# A nanobody against the strands of an HPr protein

An exposed β-strand surface poses an awkward chemical problem: its polar groups are already satisfied by water, so a binder must replace those hydrogen bonds accurately while finding nonpolar surface among threonines and long charged side chains. The site here was such a surface, with a neighboring helix, on an HPr family phosphocarrier protein from a Lachnospiraceae bacterium. All structures and binding outcomes below were computed, and none came from an assay.

Target: MLKKTVTIGMANGLDANEIAVLVQKSCKYSASVHLQIGTKKVNAKSIMGMLNICEAKGTEITLICDGSDEEKALNDIAAYIESGK

Starting nanobody: EVQLVESGGGLVEAGGSLRLSCVASGLTFSTYEMAWFRQVPGQEREFVSHIGTRGTITYYADSVKGRFTISRDNAKNAMYLQMNELKPDDTAVYYCAADLYWRDDDFPESSYIFWGQGTQVTVSS

Here is the predicted structure of the unmutated complex.
Amino acid sequence: MLKKTVTIGMANGLDANEIAVLVQKSCKYSASVHLQIGTKKVNAKSIMGMLNICEAKGTEITLICDGSDEEKALNDIAAYIESGK
Amino acid sequence: EVQLVESGGGLVEAGGSLRLSCVASGLTFSTYEMAWFRQVPGQEREFVSHIGTRGTITYYADSVKGRFTISRDNAKNAMYLQMNELKPDDTAVYYCAADLYWRDDDFPESSYIFWGQGTQVTVSS
């Protein structure tokens, strides 16, 4: 299991469009993918869970990946969160 | 070559304050998770504090919570530890540590790949 703090770099923050892309990217990996935001921990493979979040650009969150491809997943998803691409 | 260099240690009376610094070179500092550890001779290194890459997510050992404040300045490649209300039990060598990631739960020293050489803090009664 790997954890890394990442800063939301997308212009509109974690908006519905960005959440949809993030869920798609997360689902490519066998590792579990979660975001921790304060006391909340959300499954990044769950569109329903992710749509309950609204976080602005500049917010620092914790990305958590656990599984056989955890490092690859964490690096790809962290890059997306920080750049929007 | 990665280097972490601690400074700011010294002798201080109980109840006093010190500010430790850790300056990093040879890495992209803003992408690293950072931590402070301390060690008393004959004991294992003890976790003190951890700080996220931007510096807004922080963790503290229970023994220092409320007295110590971790911070970082990514423009200066530096991390800091403000130590207030110092006690004789805070006497130790303080180490700066870094890794791209950390593992859950207890912040073991094995989670960090890069280490400084340490700075001595001595708190007199």

Numbering runs sequentially along each chain, without an antibody scheme. At the start, the binder's CDR1 met target K4 and T5, CDR2 gathered around target T5 and E60, and CDR3 lay along target M1 to T5 and reached the helix. Every swap was made in the binder, on the incumbent, meaning the best design up to that point.

## Target T5 and the interface rim

Per the model, binding moved sharply downward after E33D. Binder E33 had packed on target T5 and hydrogen-bonded to both its side chain and its backbone, whereas the mutant had no reliable pose. Aspartate keeps the charge but is one methylene shorter, so it probably could not reach.

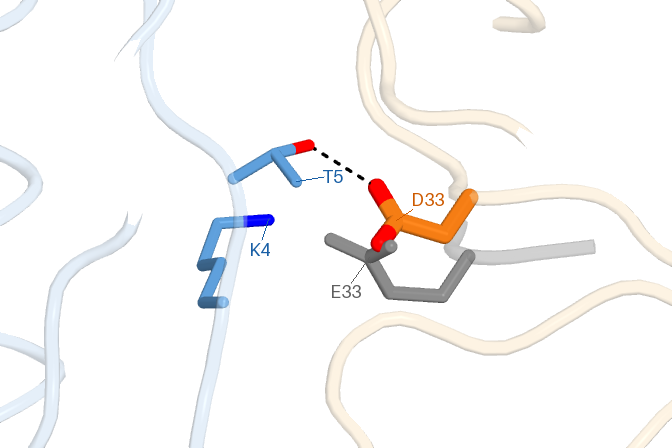
E33D beside target K4 and T5, with the old side chain gray, the new one orange and target residues blue. Only one of the repeated predictions is pictured each time, with dashes for its possible hydrogen bonds; the text goes by what most predictions agree on, which may be fewer bonds.

In silico, E33R greatly lowered affinity. No trustworthy complex emerged. Arginine has ample reach, but it puts hydrogen-bond donors and a positive charge where the glutamate had presumably served as an acceptor for target T5.

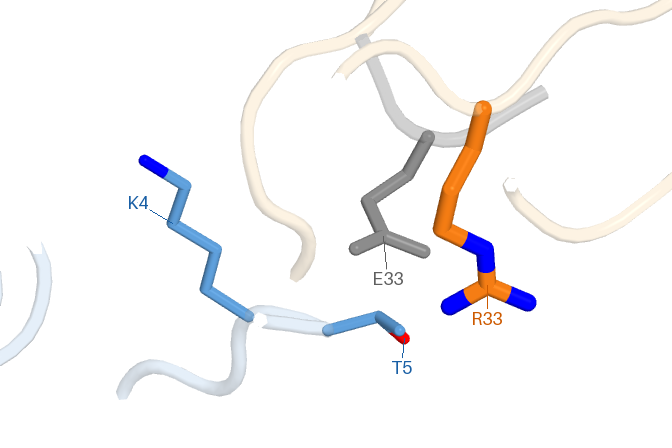
E33R with target K4 and T5.

With G52H in CDR2, the binder was predicted to bind much worse. Binder G52 had only grazed target T5 and E60, yet the mutant could not be placed with confidence. A ring may not fit there, or the loop may need glycine's backbone freedom.

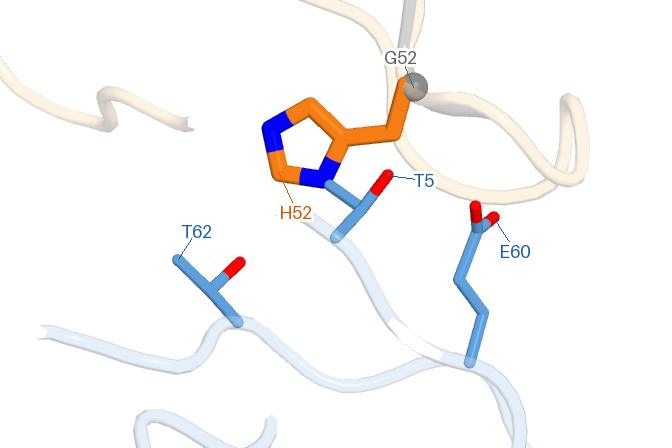
G52H laid onto the earlier pose, near target T5, E60 and T62.

The computed effect of D104N was roughly neutral, and the incumbent stayed. Neither side chain at this CDR3 position held a steady target contact, so the charge seemed dispensable. Elsewhere, binder R54 picked up packing on target G58, without evident benefit.

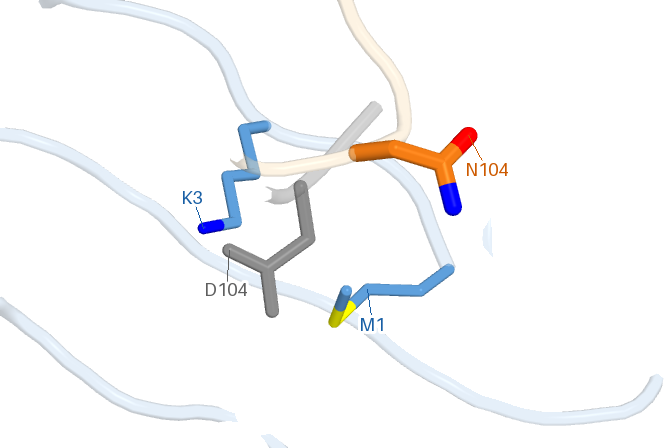
D104N near target M1 and K3.

Modelled binding fell steeply after E33W, which left no dependable pose. A bulky indole probably could not reproduce the carboxylate's bonds to target T5. Shorter, positive and aromatic replacements had all fared alike, suggesting that glutamate's length and chemistry both mattered.

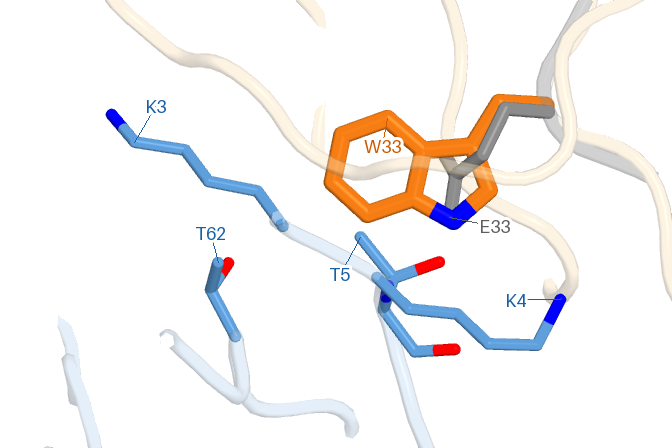
E33W laid onto the earlier pose, among target K3, K4, T5 and T62.

## The CDR2 and CDR3 contacts

In silico, I57L cost a great deal of affinity. Binder I57 in CDR2 had packed on target T5, E60 and I61, with a backbone hydrogen bond to E60. Its isomer yielded no credible pose, which suggested that the shape of the side chain mattered beyond its hydrophobicity.

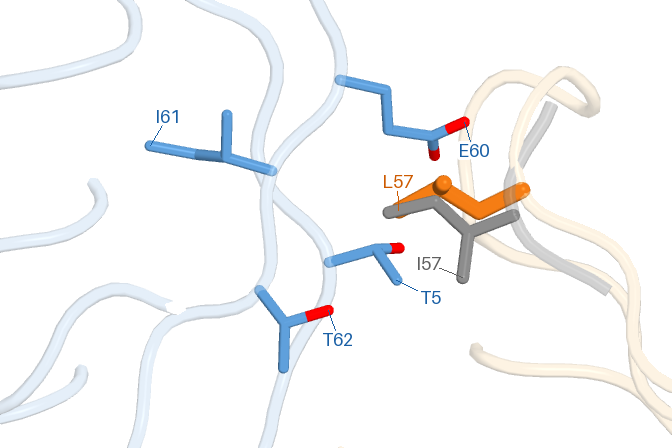
I57L with target T5, E60, I61 and T62.

The mutant carrying R54V was expected to bind worse. Binder R54 in CDR2 had packed on target T7 and E60. Valine kept the packing and backbone hydrogen bond to E60 but lost T7. Its short, β-branched side chain may have suited this loop poorly.

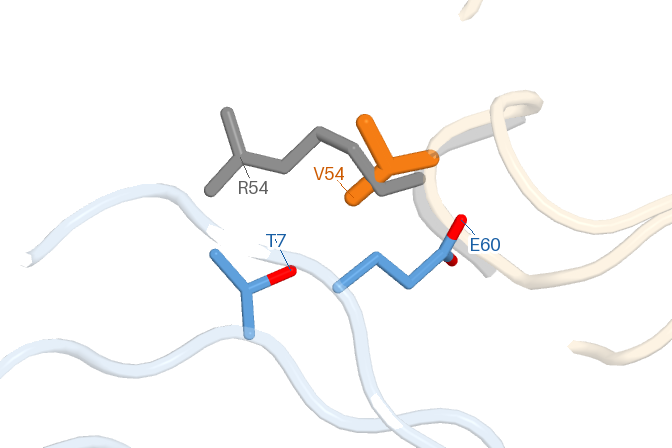
R54V with target T7 and E60.

The predicted effect of W102D was severely detrimental. Binder W102 in CDR3 had paired backbone to backbone with target K3 while packing on target K3, K4, T5 and T62. Aspartate gave no convincing pose, probably because a small charged group could not cover that broad patch, even with lysines nearby.

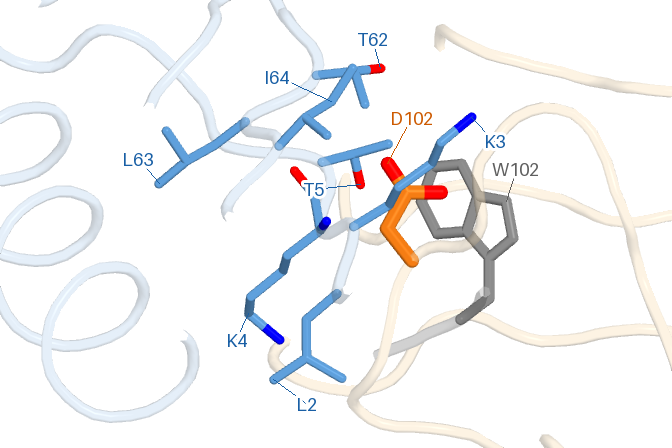
W102D laid onto the earlier pose, with target K3, K4, T5 and T62 among the residues drawn.

Per the model, binding dropped far below the incumbent's after T31I and Y101K together, and the pose became uncertain. Binder T31 had made a backbone hydrogen bond to target K4. Binder Y101 had packed on target L2, K4, E71 and L74 and hydrogen-bonded to N75. Losing that ring was a plausible cause, but the swaps were not separated.

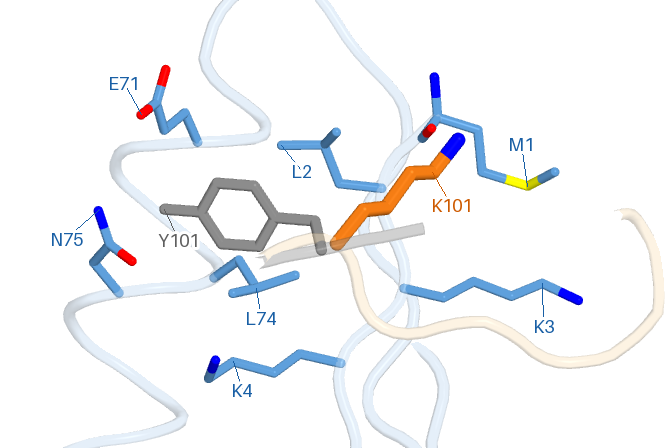
Y101K laid onto the earlier pose, with target L2, K4, E71, L74 and N75.

## The CDR2 flank

In silico, Y59W raised affinity, and this mutant became the incumbent. Binder Y59 had scarcely brushed target T62, whereas tryptophan packed on target T5. Binder I57 gave up its own T5 contact, and binder R54 gained packing on target G58. The larger ring may have covered the threonine more effectively.

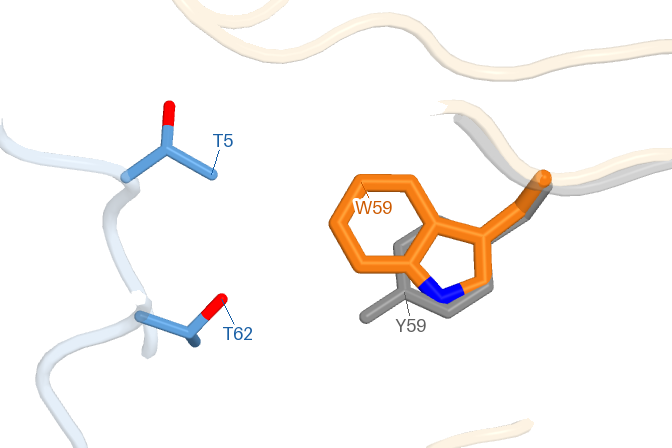
Y59W with target T5 and T62.

With I57D, the binder was predicted to bind far worse and had no well-defined pose. Binder I57 had still been packing on target E60 and I61. Aspartate removed nonpolar surface and would have brought a negative charge close to that glutamate, both likely penalties.

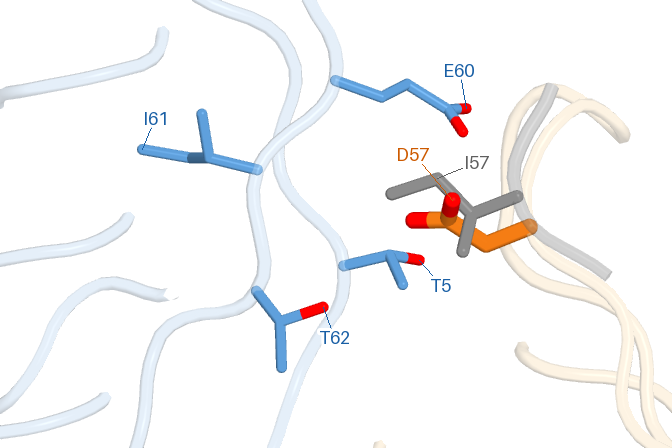
I57D with target T5, E60, I61 and T62.

The modelled effect of R54L was favorable, and it was carried forward alongside Y59W. The binder's arginine had packed on target T7, G58 and E60 and hydrogen-bonded to the G58 backbone. Leucine kept only the packing and backbone bond to E60. Valine had shown those same contacts and lost ground, albeit before Y59W, so contacts did not explain the gain. Leucine's extra length or backbone preferences might have contributed.

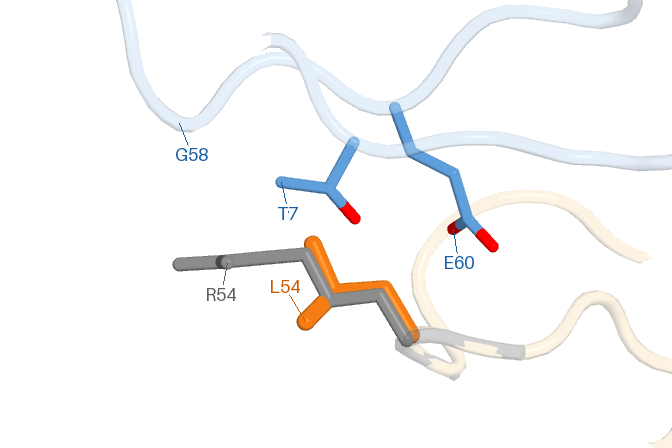
R54L with target T7, G58 and E60.

Computed binding moved far downward after G52K. As with histidine, the binder lost a glycine that lay just at the edge of contact with target T5 and E60, and no reliable pose remained. Even a flexible side chain with a charge complementary to E60 apparently could not be accommodated.

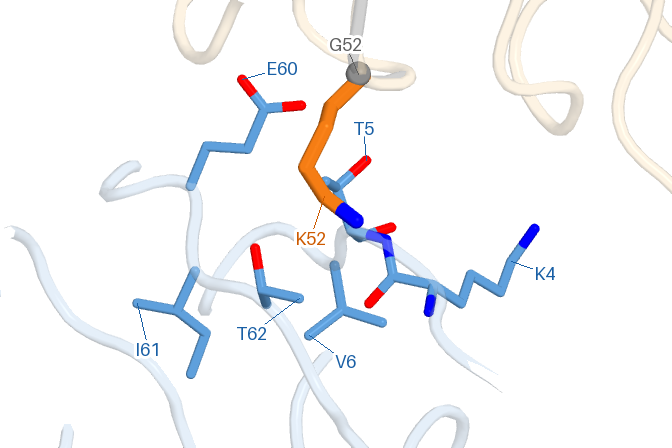
G52K laid onto the earlier pose, with target T5, E60 and T62 among the residues drawn.

## Across the strands and helix

In silico, E33D with Y101L lowered affinity drastically, leaving the complex unresolved. The pair shortened the binder's link to target T5 and removed the phenol that had packed between target strand and helix and bonded to N75. E33D had been very damaging alone, so little could be concluded about leucine.

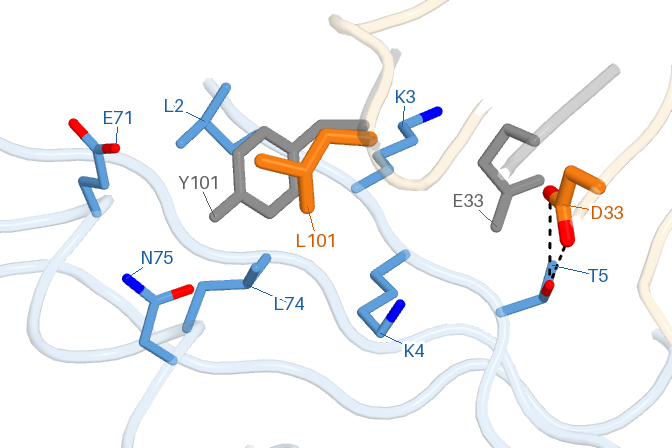
Y101L and E33D with target L2, K4, T5, E71, L74 and N75.

Given L54K and W102N, the binder was expected to bind much worse. Binder K54 kept the contacts with target E60 and added a hydrogen bond to the target G58 backbone. Binder N102 retained its backbone pairing and packing with target K3 but lost K4, T5 and T62.

Other binder contacts also went: E33's bond to the target T5 side chain, W59's packing on T5, and L100's backbone bond to target K4. Removing the aromatic ring may have loosened the whole patch, though lysine's share was not isolated.

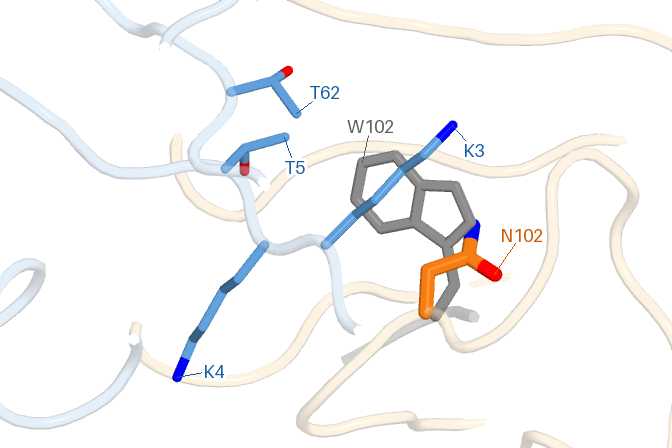
W102N with target K3, K4, T5 and T62.

The predicted effect of T53G with I57V was strongly detrimental. Binder G53 kept the backbone bonds to target T5 and E60 but lacked the hydroxyl that had bonded to T5's side chain and backbone. Binder V57 kept its E60 contacts but no longer reached target I61. Either loss could have been responsible.

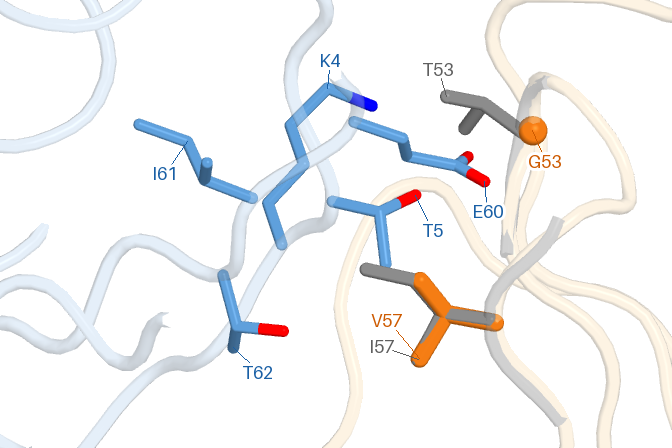
T53G and I57V with target T5, E60, I61 and T62.

Per the model, binding moved upward after T56N and W102F, and both swaps joined the incumbent. Binder N56 kept the backbone bond to target E60 and packed on it in place of threonine's side-chain hydrogen bond. Binder F102 preserved tryptophan's contacts with target K3, K4, T5 and T62, while binder R103 regained a bond to the target M1 backbone. A smaller aromatic ring evidently sufficed, but neither swap could be credited alone.

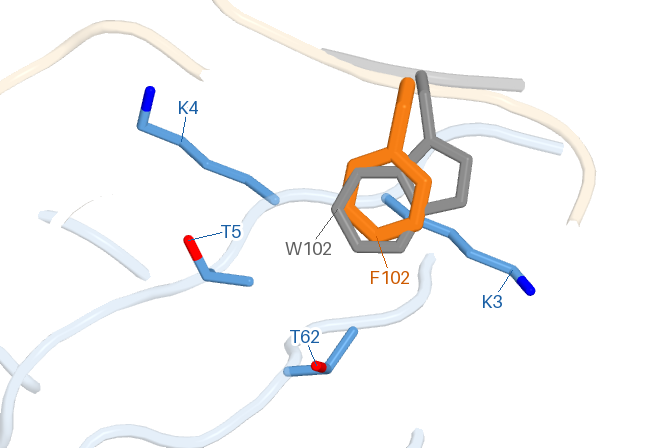
W102F with target K3, K4, T5 and T62.

In silico, F102S sharply reduced affinity. The binder's phenyl ring had spanned target K3 to T5 and T62, and serine produced no pose that could be trusted. Together with the aspartate and asparagine mutants, this suggested that a small polar residue could not replace the ring's packing.

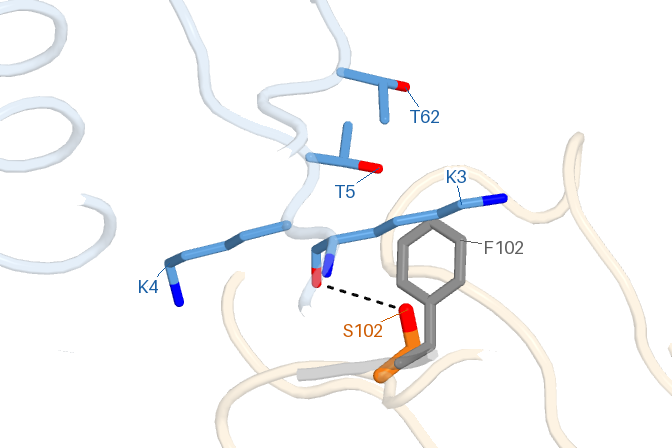
F102S with target K3, K4, T5 and T62.

## The assembled interface

The best design overall carried R54L, T56N, Y59W and W102F, and was predicted to bind far better than the start.

Final nanobody: EVQLVESGGGLVEAGGSLRLSCVASGLTFSTYEMAWFRQVPGQEREFVSHIGTLGNITWYADSVKGRFTISRDNAKNAMYLQMNELKPDDTAVYYCAADLYFRDDDFPESSYIFWGQGTQVTVSS

Its confidently modelled interface also included a backbone bond from binder G55 to target E60, and salt bridges from binder R103 to target E70 and from binder D105 to target K3.

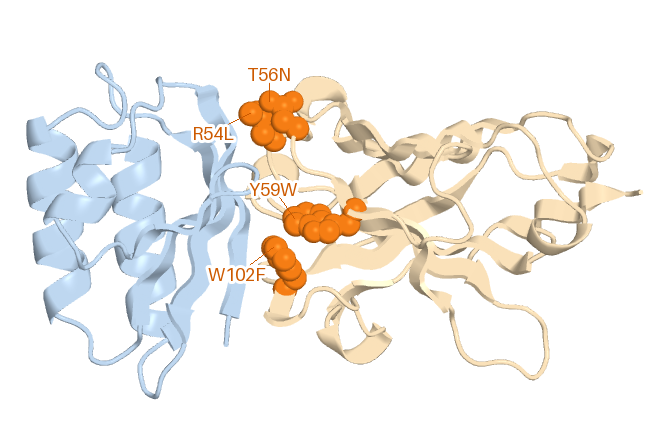
The whole final complex, with the target pale blue, the binder pale orange and side chains that differ from the start as orange spheres.

## What this target wants

The predictions favored precise hydrogen bonding around target T5 and E60, flanked by aromatic packing. On the binder, that meant glutamate at 33, glycine at 52, isoleucine at 57 against target E60 and I61, tryptophan at 59 over target T5, and an aromatic ring at 102 across target K3 to T5 and T62. Leucine was favored at 54, and asparagine at 56 in company with F102. Binder T53 and Y101 looked worth keeping for their contacts with target T5 and the helix respectively, though each was changed only alongside another swap.

The predictions disfavored large side chains at binder position 52, small polar ones at 102, valine at 54, and every replacement tried at 33 or 57. Even E33D and I57L carried large computed penalties, so chemical similarity was a poor guide at the center of this site.